# Side-chain changes in a minibinder against a Chloroflexota SprT-like protein

Target, an SprT-like domain-containing protein from Chloroflexota: MPLATDAPALLSSAVRDLAYYLDQIWQNYFVDIARVNDVHIDYCYPWKSRLGLIRLSLDQKSTFIGINSLLQLRQVPEYVLVTTIAHELTHYAHGFGSPLPRACKHPHANKVVERELERRNLGEQLRCTDAWIDKYWYPFYDAQHAMICSVRSAQRKQKVLQRG

Starting minibinder, 75 residues: SREERRRRMFGPDLTEEDIREMDDDYEEYAELLASLEAMLANGEELTPDQRRALLIVKIYIASYEILKEYYLAPQ

Co-folded model of the target and the binder:
């Protein structure tokens, strides 16, 4: 159906506004974690095998959280986006990608992220995300890639015909 | 395992594989973006697939240069 049935005034938020999600997730699940530097979040490169990242600047004044841009597409469930942001906030809380003290030597040792998300009442969303990735992420990614390749092939043919 | 996948998909540091994937895709997607934008400049309508491709490759190109500068440059 056409997008005209979407009433923007009735939909109070922009679809998958990362700054909004970050603030809500922090407020609702990470209120005890101080935001000790400037934290920036944005969509970034749509890798096949990476959904999120976090990086601390050398001067430690800023942290960047990058989210795979395919997660803005409606076919990806909202809980996948939420869990991805919460995962990177767990790294922030544990001192990886942030100026906070390191909680452990390695960012994923001893299931530390899974334990943290469970403790913060995000365990169900994590389980749903794991299940969705198990079944749907790679076919979804491959479908987007195949569509792009098909469009590129068609554009190449059109370019050749116009020159000829 | 899910634990290995979790480390790969959500770990704080980019891997050499992540960076290589970015570099390998760039020229292909830049060519496609230019082609689709040329159609729009000529007043042509895009198909639904072309519109989705345009959205995705704009994100690829915009994020490629920002991420390379932000992540790989000395801070």
């Amino acid at each position: 159906m056409p997008l005209a049935t979407d009433a923007p005034a009735l939909l109070s938020s922009a679809v998958r506004d990362l700054a909004y999600y970050l603030d809500q997730i922090w407020q609702n699940y990470f209120v005890d974690i101080a935001r000790v530097n400037d934290v920036h979040i944005d969509y970034c490169y749509p890798w096949k095998s990476r959904l999120g990242l976090i990086r601390l600047s050398l001067d430690q004044k800023s942290t960047f959280i990058g989210i795979n841009s395919l997660l803005q597409l409606r076919q990806v469930p909202e809980y996948v986006l939420v869990t991805t942001i919460a995962h990177e906030l767990t790294h922030y809380a544990h001192g990886f990608g942030s100026p906070l003290p390191r909680a452990c030597k390695h960012p994923h040792a001893n299931k530390v992220v899974e334990r943290e998300l469970e403790r913060r009442n995000l365990g169900e969303q994590l389980r749903c995300t794991d299940a969705w990735i198990d079944k749907y992420w790679y076919p979804f990614y491959d479908a987007q890639h195949a569509m792009i390749c098909s469009v590129r092939s068609a554009q190449r043919k059109q370019k050749v015909l116009q020159r000829g | 395992s899910r634990e290995e996948r979790r480390r790969r998909m959500f770990g704080p540091d980019l891997t050499e594989e992540d960076i290589r994937e970015m570099d390998d895709d760039y020229e292909e997607y830049a060519e496609l973006l230019a082609s689709l934008e040329a159609m729009l400049a000529n007043g042509e309508e895009l198909t639904p697939d072309q519109r989705r491709a345009l959205l995705i490759v704009k994100i690829y190109i915009a994020s490629y240069e920002i991420l390379k500068e932000y992540y790989l440059a000395p801070q």

The binder's first helix and following loop lay against target Leu51, Thr84, His87 and Ile133, beside the acidic Asp130 and Asp134. Its second and third helices covered the target's Tyr45–Trp47 loop and the helical face from Met147 to Arg156, with the third reaching the strands around Arg55 and Phe64. All structures were modelled, so every binding effect is a prediction, not a measurement.

1. Glu3→Gln and Phe10→Leu decreased predicted affinity relative to the starting design, which remained the current lead. In the binder's loop, Phe10 had packed against target Leu51, Thr84, His87 and Ile133; the smaller leucine missed Thr84 and Ile133, suggesting an underfilled pocket. Gln3 removed a like-charge pairing with target Glu114 but lost contact with Lys111.

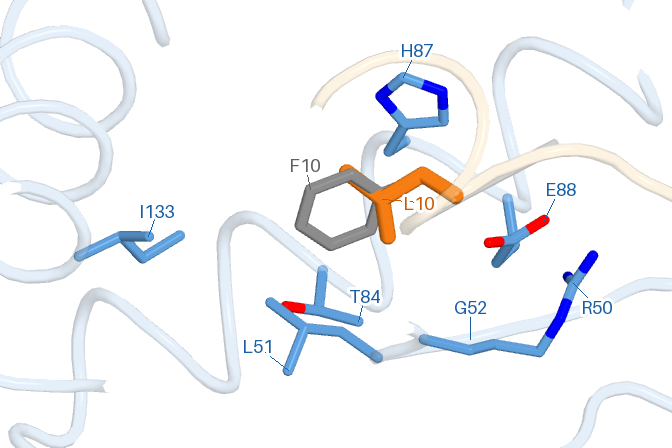
Phe10→Leu near target Leu51, Thr84, His87 and Ile133, with the old side chain gray, the new one orange and target residues blue. Here and below, any dashes link polar atoms that lie close in one sampled model; the text follows the consensus of the predictions, so the two can differ.

2. With Leu32→Asn, Ala53→Met and Ile56→Thr, computed binding went down. On the second helix, Asn32 traded leucine's packing against target Val151, Arg152 and Gln155 for a hydrogen bond to the Ile148 backbone. On the third, Met53 reached beyond target Val151 to Met147 and Ile148, while Thr56 still touched Ile148. Lost nonpolar contact or crowding could have been responsible.

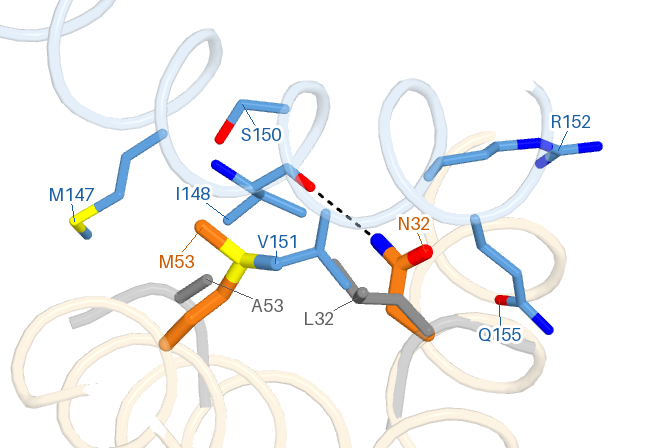
Leu32→Asn and Ala53→Met beside target Met147, Ile148, Val151 and Arg152.

3. Arg5→Gln, Arg7→Glu and Arg52→Gln left predicted affinity about the same. Neutral Gln5 gave up salt bridges to target Asp130 and Asp134, but binder Arg2 gained one to Asp130 and Glu7 added a hydrogen bond to target His108, possibly compensating. Gln52 preserved arginine's contacts with target Gln144 and Met147. Here and throughout, changes that merely matched the current lead were not kept.

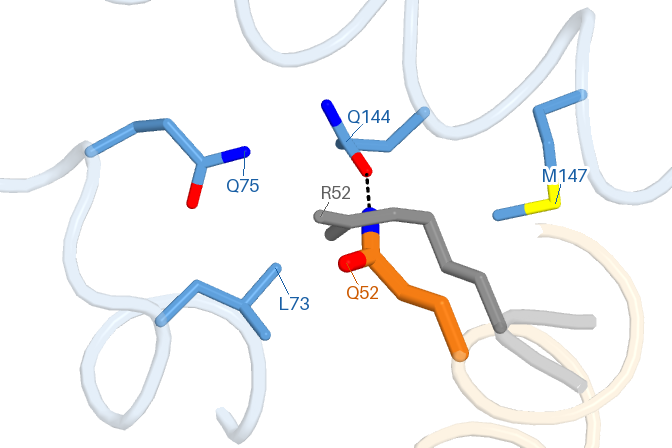
Arg52→Gln among target Leu73, Gln144 and Met147.

4. Ser35→His made no appreciable difference to computed binding. On the second helix, serine's hydrogen bond to target Gln155 became a packing contact, and binder Leu32 and Leu36 lost touch with that glutamine. The hydrogen bond therefore appeared replaceable.

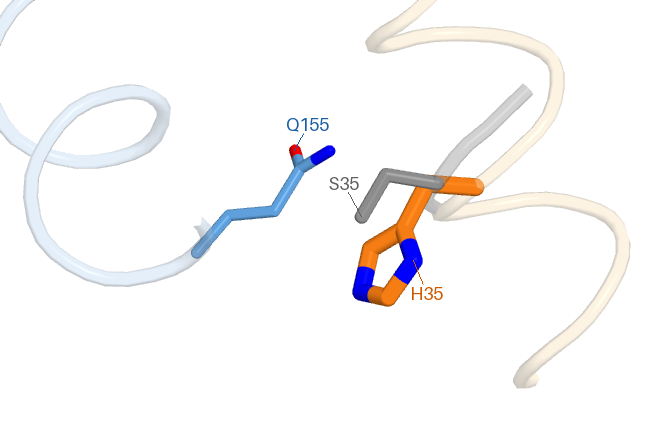
Ser35→His next to target Gln155.

5. After Glu21→Arg and Leu32→His, predicted affinity decreased. Glu21 had tied the second helix to target Tyr45, Trp47, Lys48 and Tyr141, whereas arginine only grazed Tyr45; a positive charge may have been unwelcome beside Lys48. His32 still met target Val151 and Arg152 and hydrogen-bonded to Gln155. The lost contacts pointed toward position 21, although neither change was tested alone.

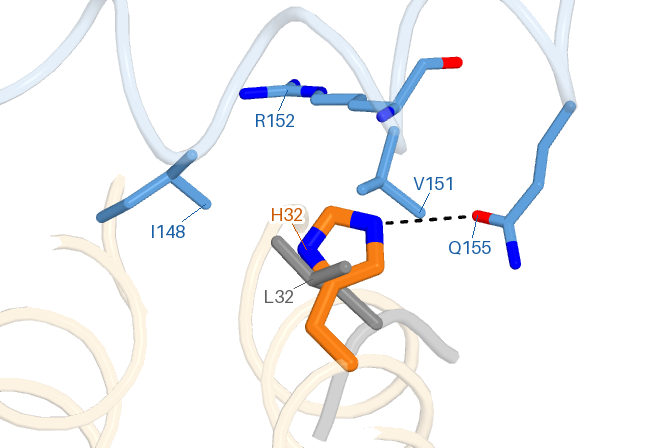
Leu32→His against target Ile148, Val151, Arg152 and Gln155.

6. Glu28→Val, Met39→Phe and Leu55→Phe left computed binding essentially level. Val28 rested against target Arg152 as glutamate had, and Phe39, like methionine, scarcely reached target Gln155. Phe55 gained contact with target Leu11, while binder Glu31 lost its salt bridge to Arg152. Extra nonpolar surface at these positions brought no evident net benefit.

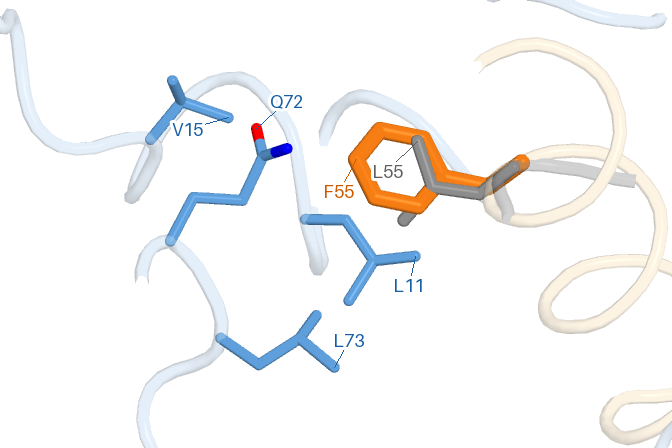
Leu55→Phe near target Leu11, Gln72 and Leu73.

7. Tyr60→Phe increased predicted affinity, and this variant became the current lead. Without its hydroxyl, the third-helix ring stayed against target Tyr45 but left Pro46. Binder Leu67 gained contact with target Phe64, while binder Tyr29 and Ser63 lost hydrogen bonds. These contacts did not readily explain the gain; phenylalanine may have avoided the cost of burying an unpaired hydroxyl.

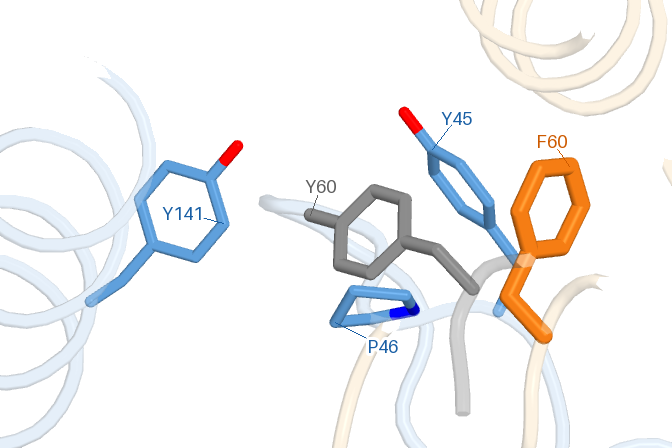
Tyr60→Phe beside target Tyr45, Pro46 and Tyr141.

8. With Met9→Phe, computed binding held steady. At the end of the first helix, phenylalanine retained packing against target Ser49, Leu51, Trp137 and Tyr138, though not Ile133. Main-chain hydrogen bonds to target Leu51 and Gly52 also survived, and may have mattered more than side-chain shape.

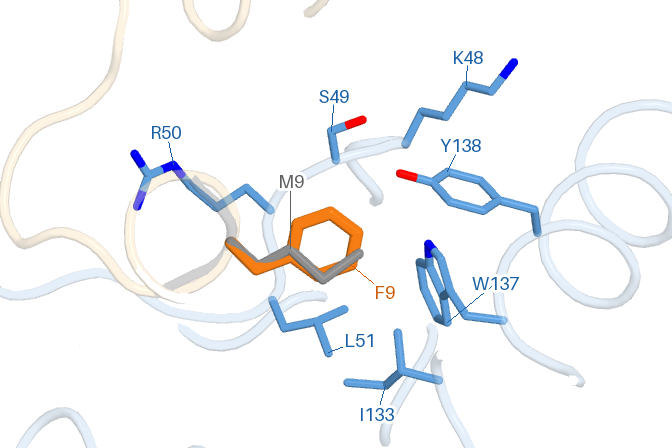
Met9→Phe among target Leu51, Ile133, Trp137 and Tyr138.

9. Pro12→Arg and Ala53→Leu brought computed binding down. In the loop, Arg12 exchanged proline's packing against target His91 and Pro107 for Ile54 and Phe96, and approached the like-charged Arg102. Leu53 reached target Ile148, but binder Ile56 lost that contact and Leu32 lost target Val151. Charge repulsion, a looser loop and displacement of neighbours by leucine were all plausible causes.

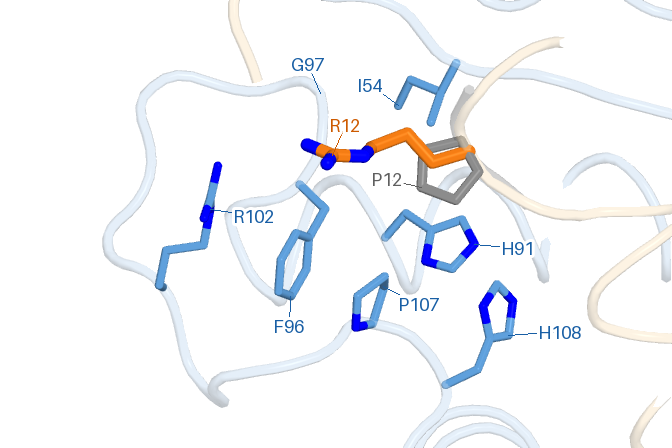
Pro12→Arg near target Ile54, His91, Phe96, Arg102 and Pro107.

10. This round combined Phe10→Ser, Asp49→Glu and Leu55→Phe, and predicted affinity decreased sharply. Ser10 hydrogen-bonded to target Glu88 but abandoned the pocket the ring had filled, and binder Arg2 lost its hold on target Asp130 and Asp134. Glu49 drew away from target Met147, and Phe55 shifted from target Gln72 to nearby leucines. Since Phe55 had been tolerated in round 6, the emptied pocket seemed the likeliest cause.

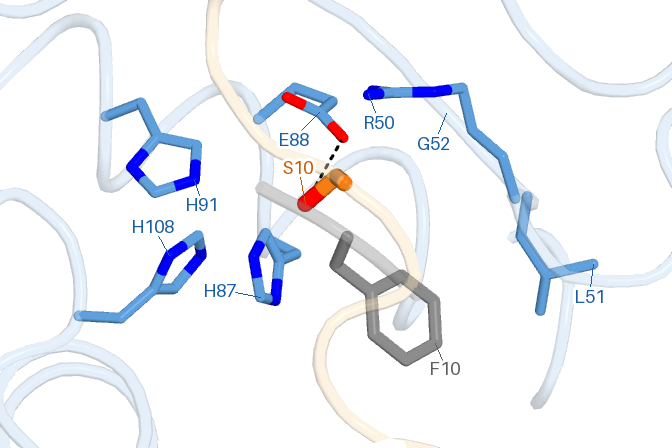
Phe10→Ser beside target Leu51, Gly52, His87 and Glu88.

11. Met9→Asn, Phe10→Tyr and Tyr70→Asp produced little change in computed binding. Asn9 lost methionine's packing but kept the main-chain bonds to target Leu51 and Gly52, and Tyr10 held a ring against target Leu51, Thr84 and His87. Late in the third helix, Asp70 relinquished tyrosine's contacts around target Arg55 and Phe64. New backbone hydrogen bonds from the binder's loop to target Glu88 and Arg55 may have offset these losses.

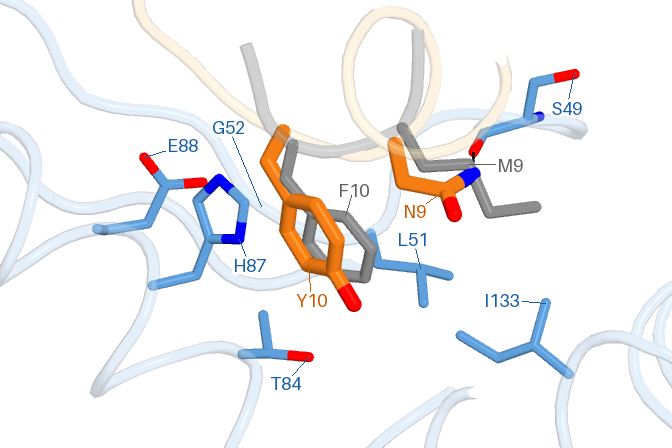
Phe10→Tyr and Met9→Asn with target Ser49, Leu51, Thr84 and His87.

12. After Gly11→Tyr, computed binding went down steeply. The loop kept its backbone bond to target Arg50, and the new ring touched Pro107 and His108. However, binder Phe10 lost target Ile133, Met9 lost target Ser49, and Arg5 lost its salt bridge to target Asp130. Glycine permits tight turns and close approaches, so a bulky replacement probably unseated its neighbours.

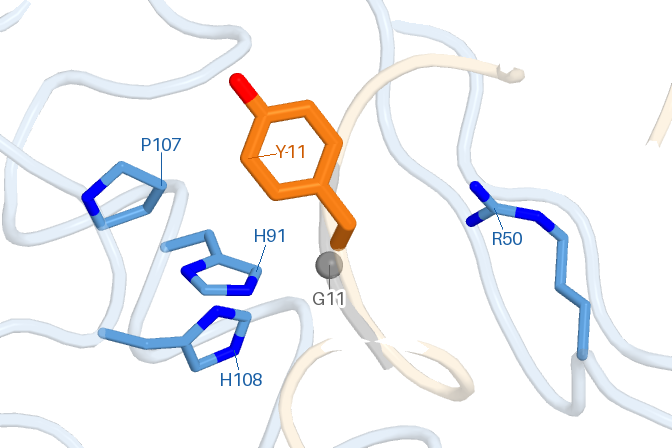
Gly11→Tyr near target Arg50, Pro107 and His108.

13. Phe10→Trp left predicted affinity much as it was. The indole preserved phenylalanine's pocket contacts, reached target Thr129 and hydrogen-bonded to Thr84, while binder Arg8, Leu32 and Leu67 lost contacts elsewhere. The pocket apparently accommodated a larger aromatic ring without rewarding it.

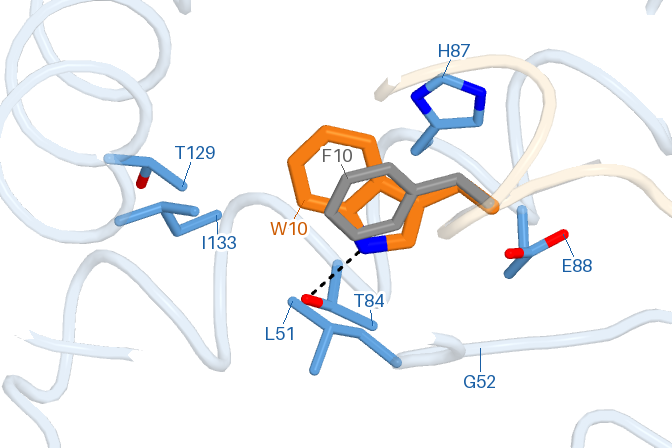
Phe10→Trp among target Leu51, Thr84, His87, Thr129 and Ile133.

14. With Tyr71→Trp, computed binding barely moved. Near the binder's C terminus, either ring lay against target Leu53 and Arg55, but tryptophan lacked tyrosine's hydrogen bond to the Ile54 backbone. Broad aromatic contact seemed sufficient on this strand.

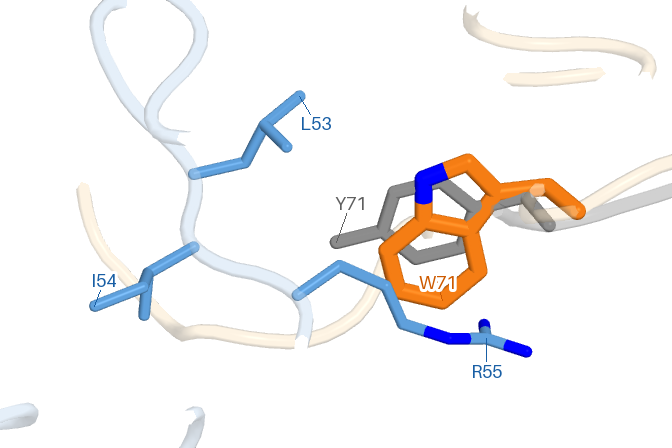
Tyr71→Trp against target Leu53, Ile54 and Arg55.

15. Leu36→Lys, Leu55→Ala and Ile56→Glu had no clear effect on predicted affinity. Lys36 replaced packing against target Gln155 with a hydrogen bond, and Ala55 no longer reached target Gln72. Glu56 lost target Pro46 and Leu70 but kept Ile148 and hydrogen-bonded to Ser69. The new polar contacts may have balanced the lost packing.

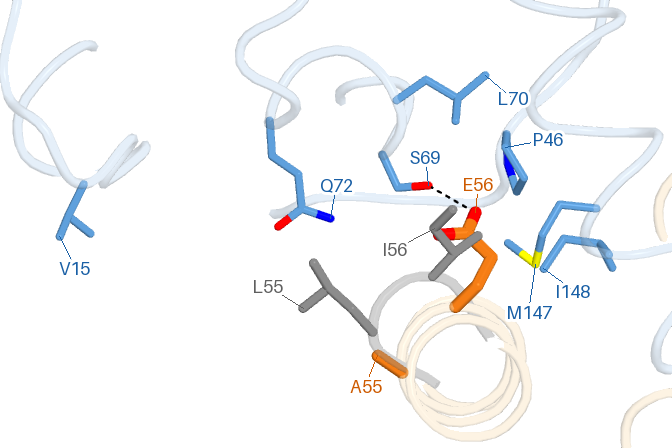
Ile56→Glu and Leu55→Ala near target Ser69, Leu70, Gln72 and Ile148.

16. Phe10→Arg and Arg52→Lys decreased predicted affinity. Lys52 reproduced arginine's contacts with target Leu73, Gln144 and Met147. Arg10 still touched target Thr84 and His87 but lost Leu51 and Ile133, and binder Arg5 lost its bonds to target Asp130. A flexible, charged chain was probably a poor substitute for a ring in this partly nonpolar pocket.

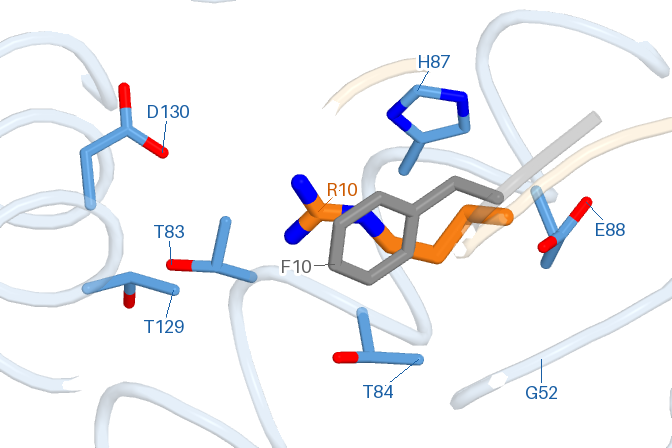
Phe10→Arg beside target Thr84, His87, Glu88 and Asp130.

17. With Glu28→Asp and Arg52→Phe, computed binding went up, and both changes entered the current lead. The shorter Asp28 stayed against target Arg152 while its salt bridge moved to Arg156. Phe52 kept target Leu73 and Met147, exchanged a hydrogen bond to Gln144 for packing, and reached Ile148. Either altered charge pairing or fuller nonpolar coverage could have contributed.

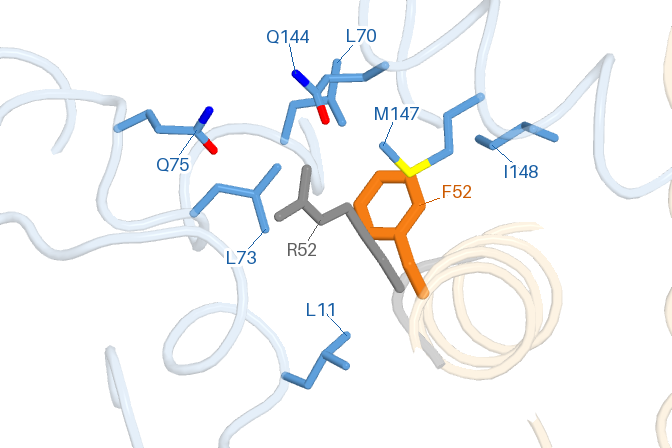
Arg52→Phe among target Leu73, Gln144, Met147 and Ile148.

18. Phe52→Arg, Ile59→Ser and Tyr70→Arg increased predicted affinity and were kept. The restored Arg52 retained target Leu73 and Met147 but lost Gln144 and Ile148. Ser59 traded packing against target Tyr43, Cys44 and Ser69 for a hydrogen bond to Gln72. Arg70 formed a main-chain bond with target Leu58, and binder Tyr71 took over Tyr70's former site around target Arg55, Ser62 and Phe64. The third helix may have settled more favorably, but no single change could be credited.

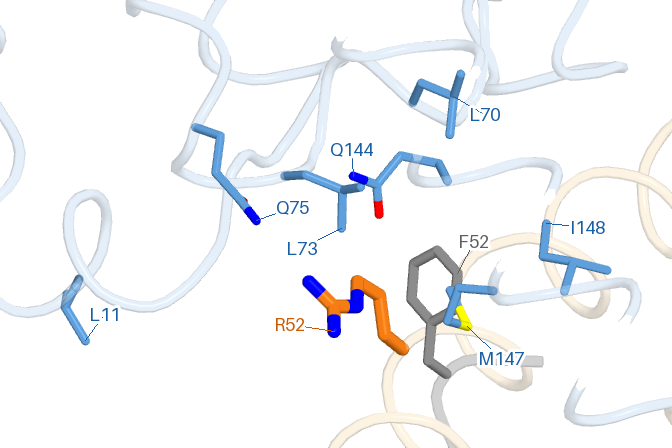
Phe52→Arg near target Leu73, Gln144, Met147 and Ile148.

The best design came from round 18 and had far higher predicted affinity than the start. It carried Glu28→Asp, Ile59→Ser, Tyr60→Phe and Tyr70→Arg.

Final sequence: SREERRRRMFGPDLTEEDIREMDDDYEDYAELLASLEAMLANGEELTPDQRRALLIVKSFIASYEILKERYLAPQ

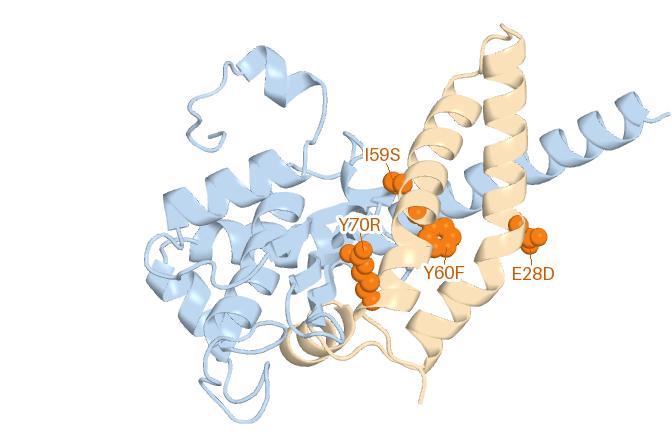
The final complex, with the target pale blue, the binder pale orange and side chains differing from the start as orange spheres.

The predictions favored a binder anchored by its first loop, with an aromatic residue at position 10 against target Leu51, Thr84 and His87, followed by glycine at 11. Phenylalanine, tryptophan and, alongside other changes, tyrosine all served at 10. Variants with leucine, serine or arginine there fared worse, and tyrosine at 11 was very costly on its own. Position 9 tolerated different side chains while its backbone bonds persisted.

Along the helices, the predictions favored phenylalanine over tyrosine at binder position 60, against target Tyr45, the only gain traced to a single change. Support for Asp28 beside the target's arginines, Ser59 beside target Gln72, and Arg70 with an aromatic neighbour at 71 came from combined changes. Combined changes also suggested keeping binder Pro12, Glu21, a nonpolar Leu32 and a small Ala53, and thus avoiding arginine at 12 or 21, polar residues at 32 and bulk at 53.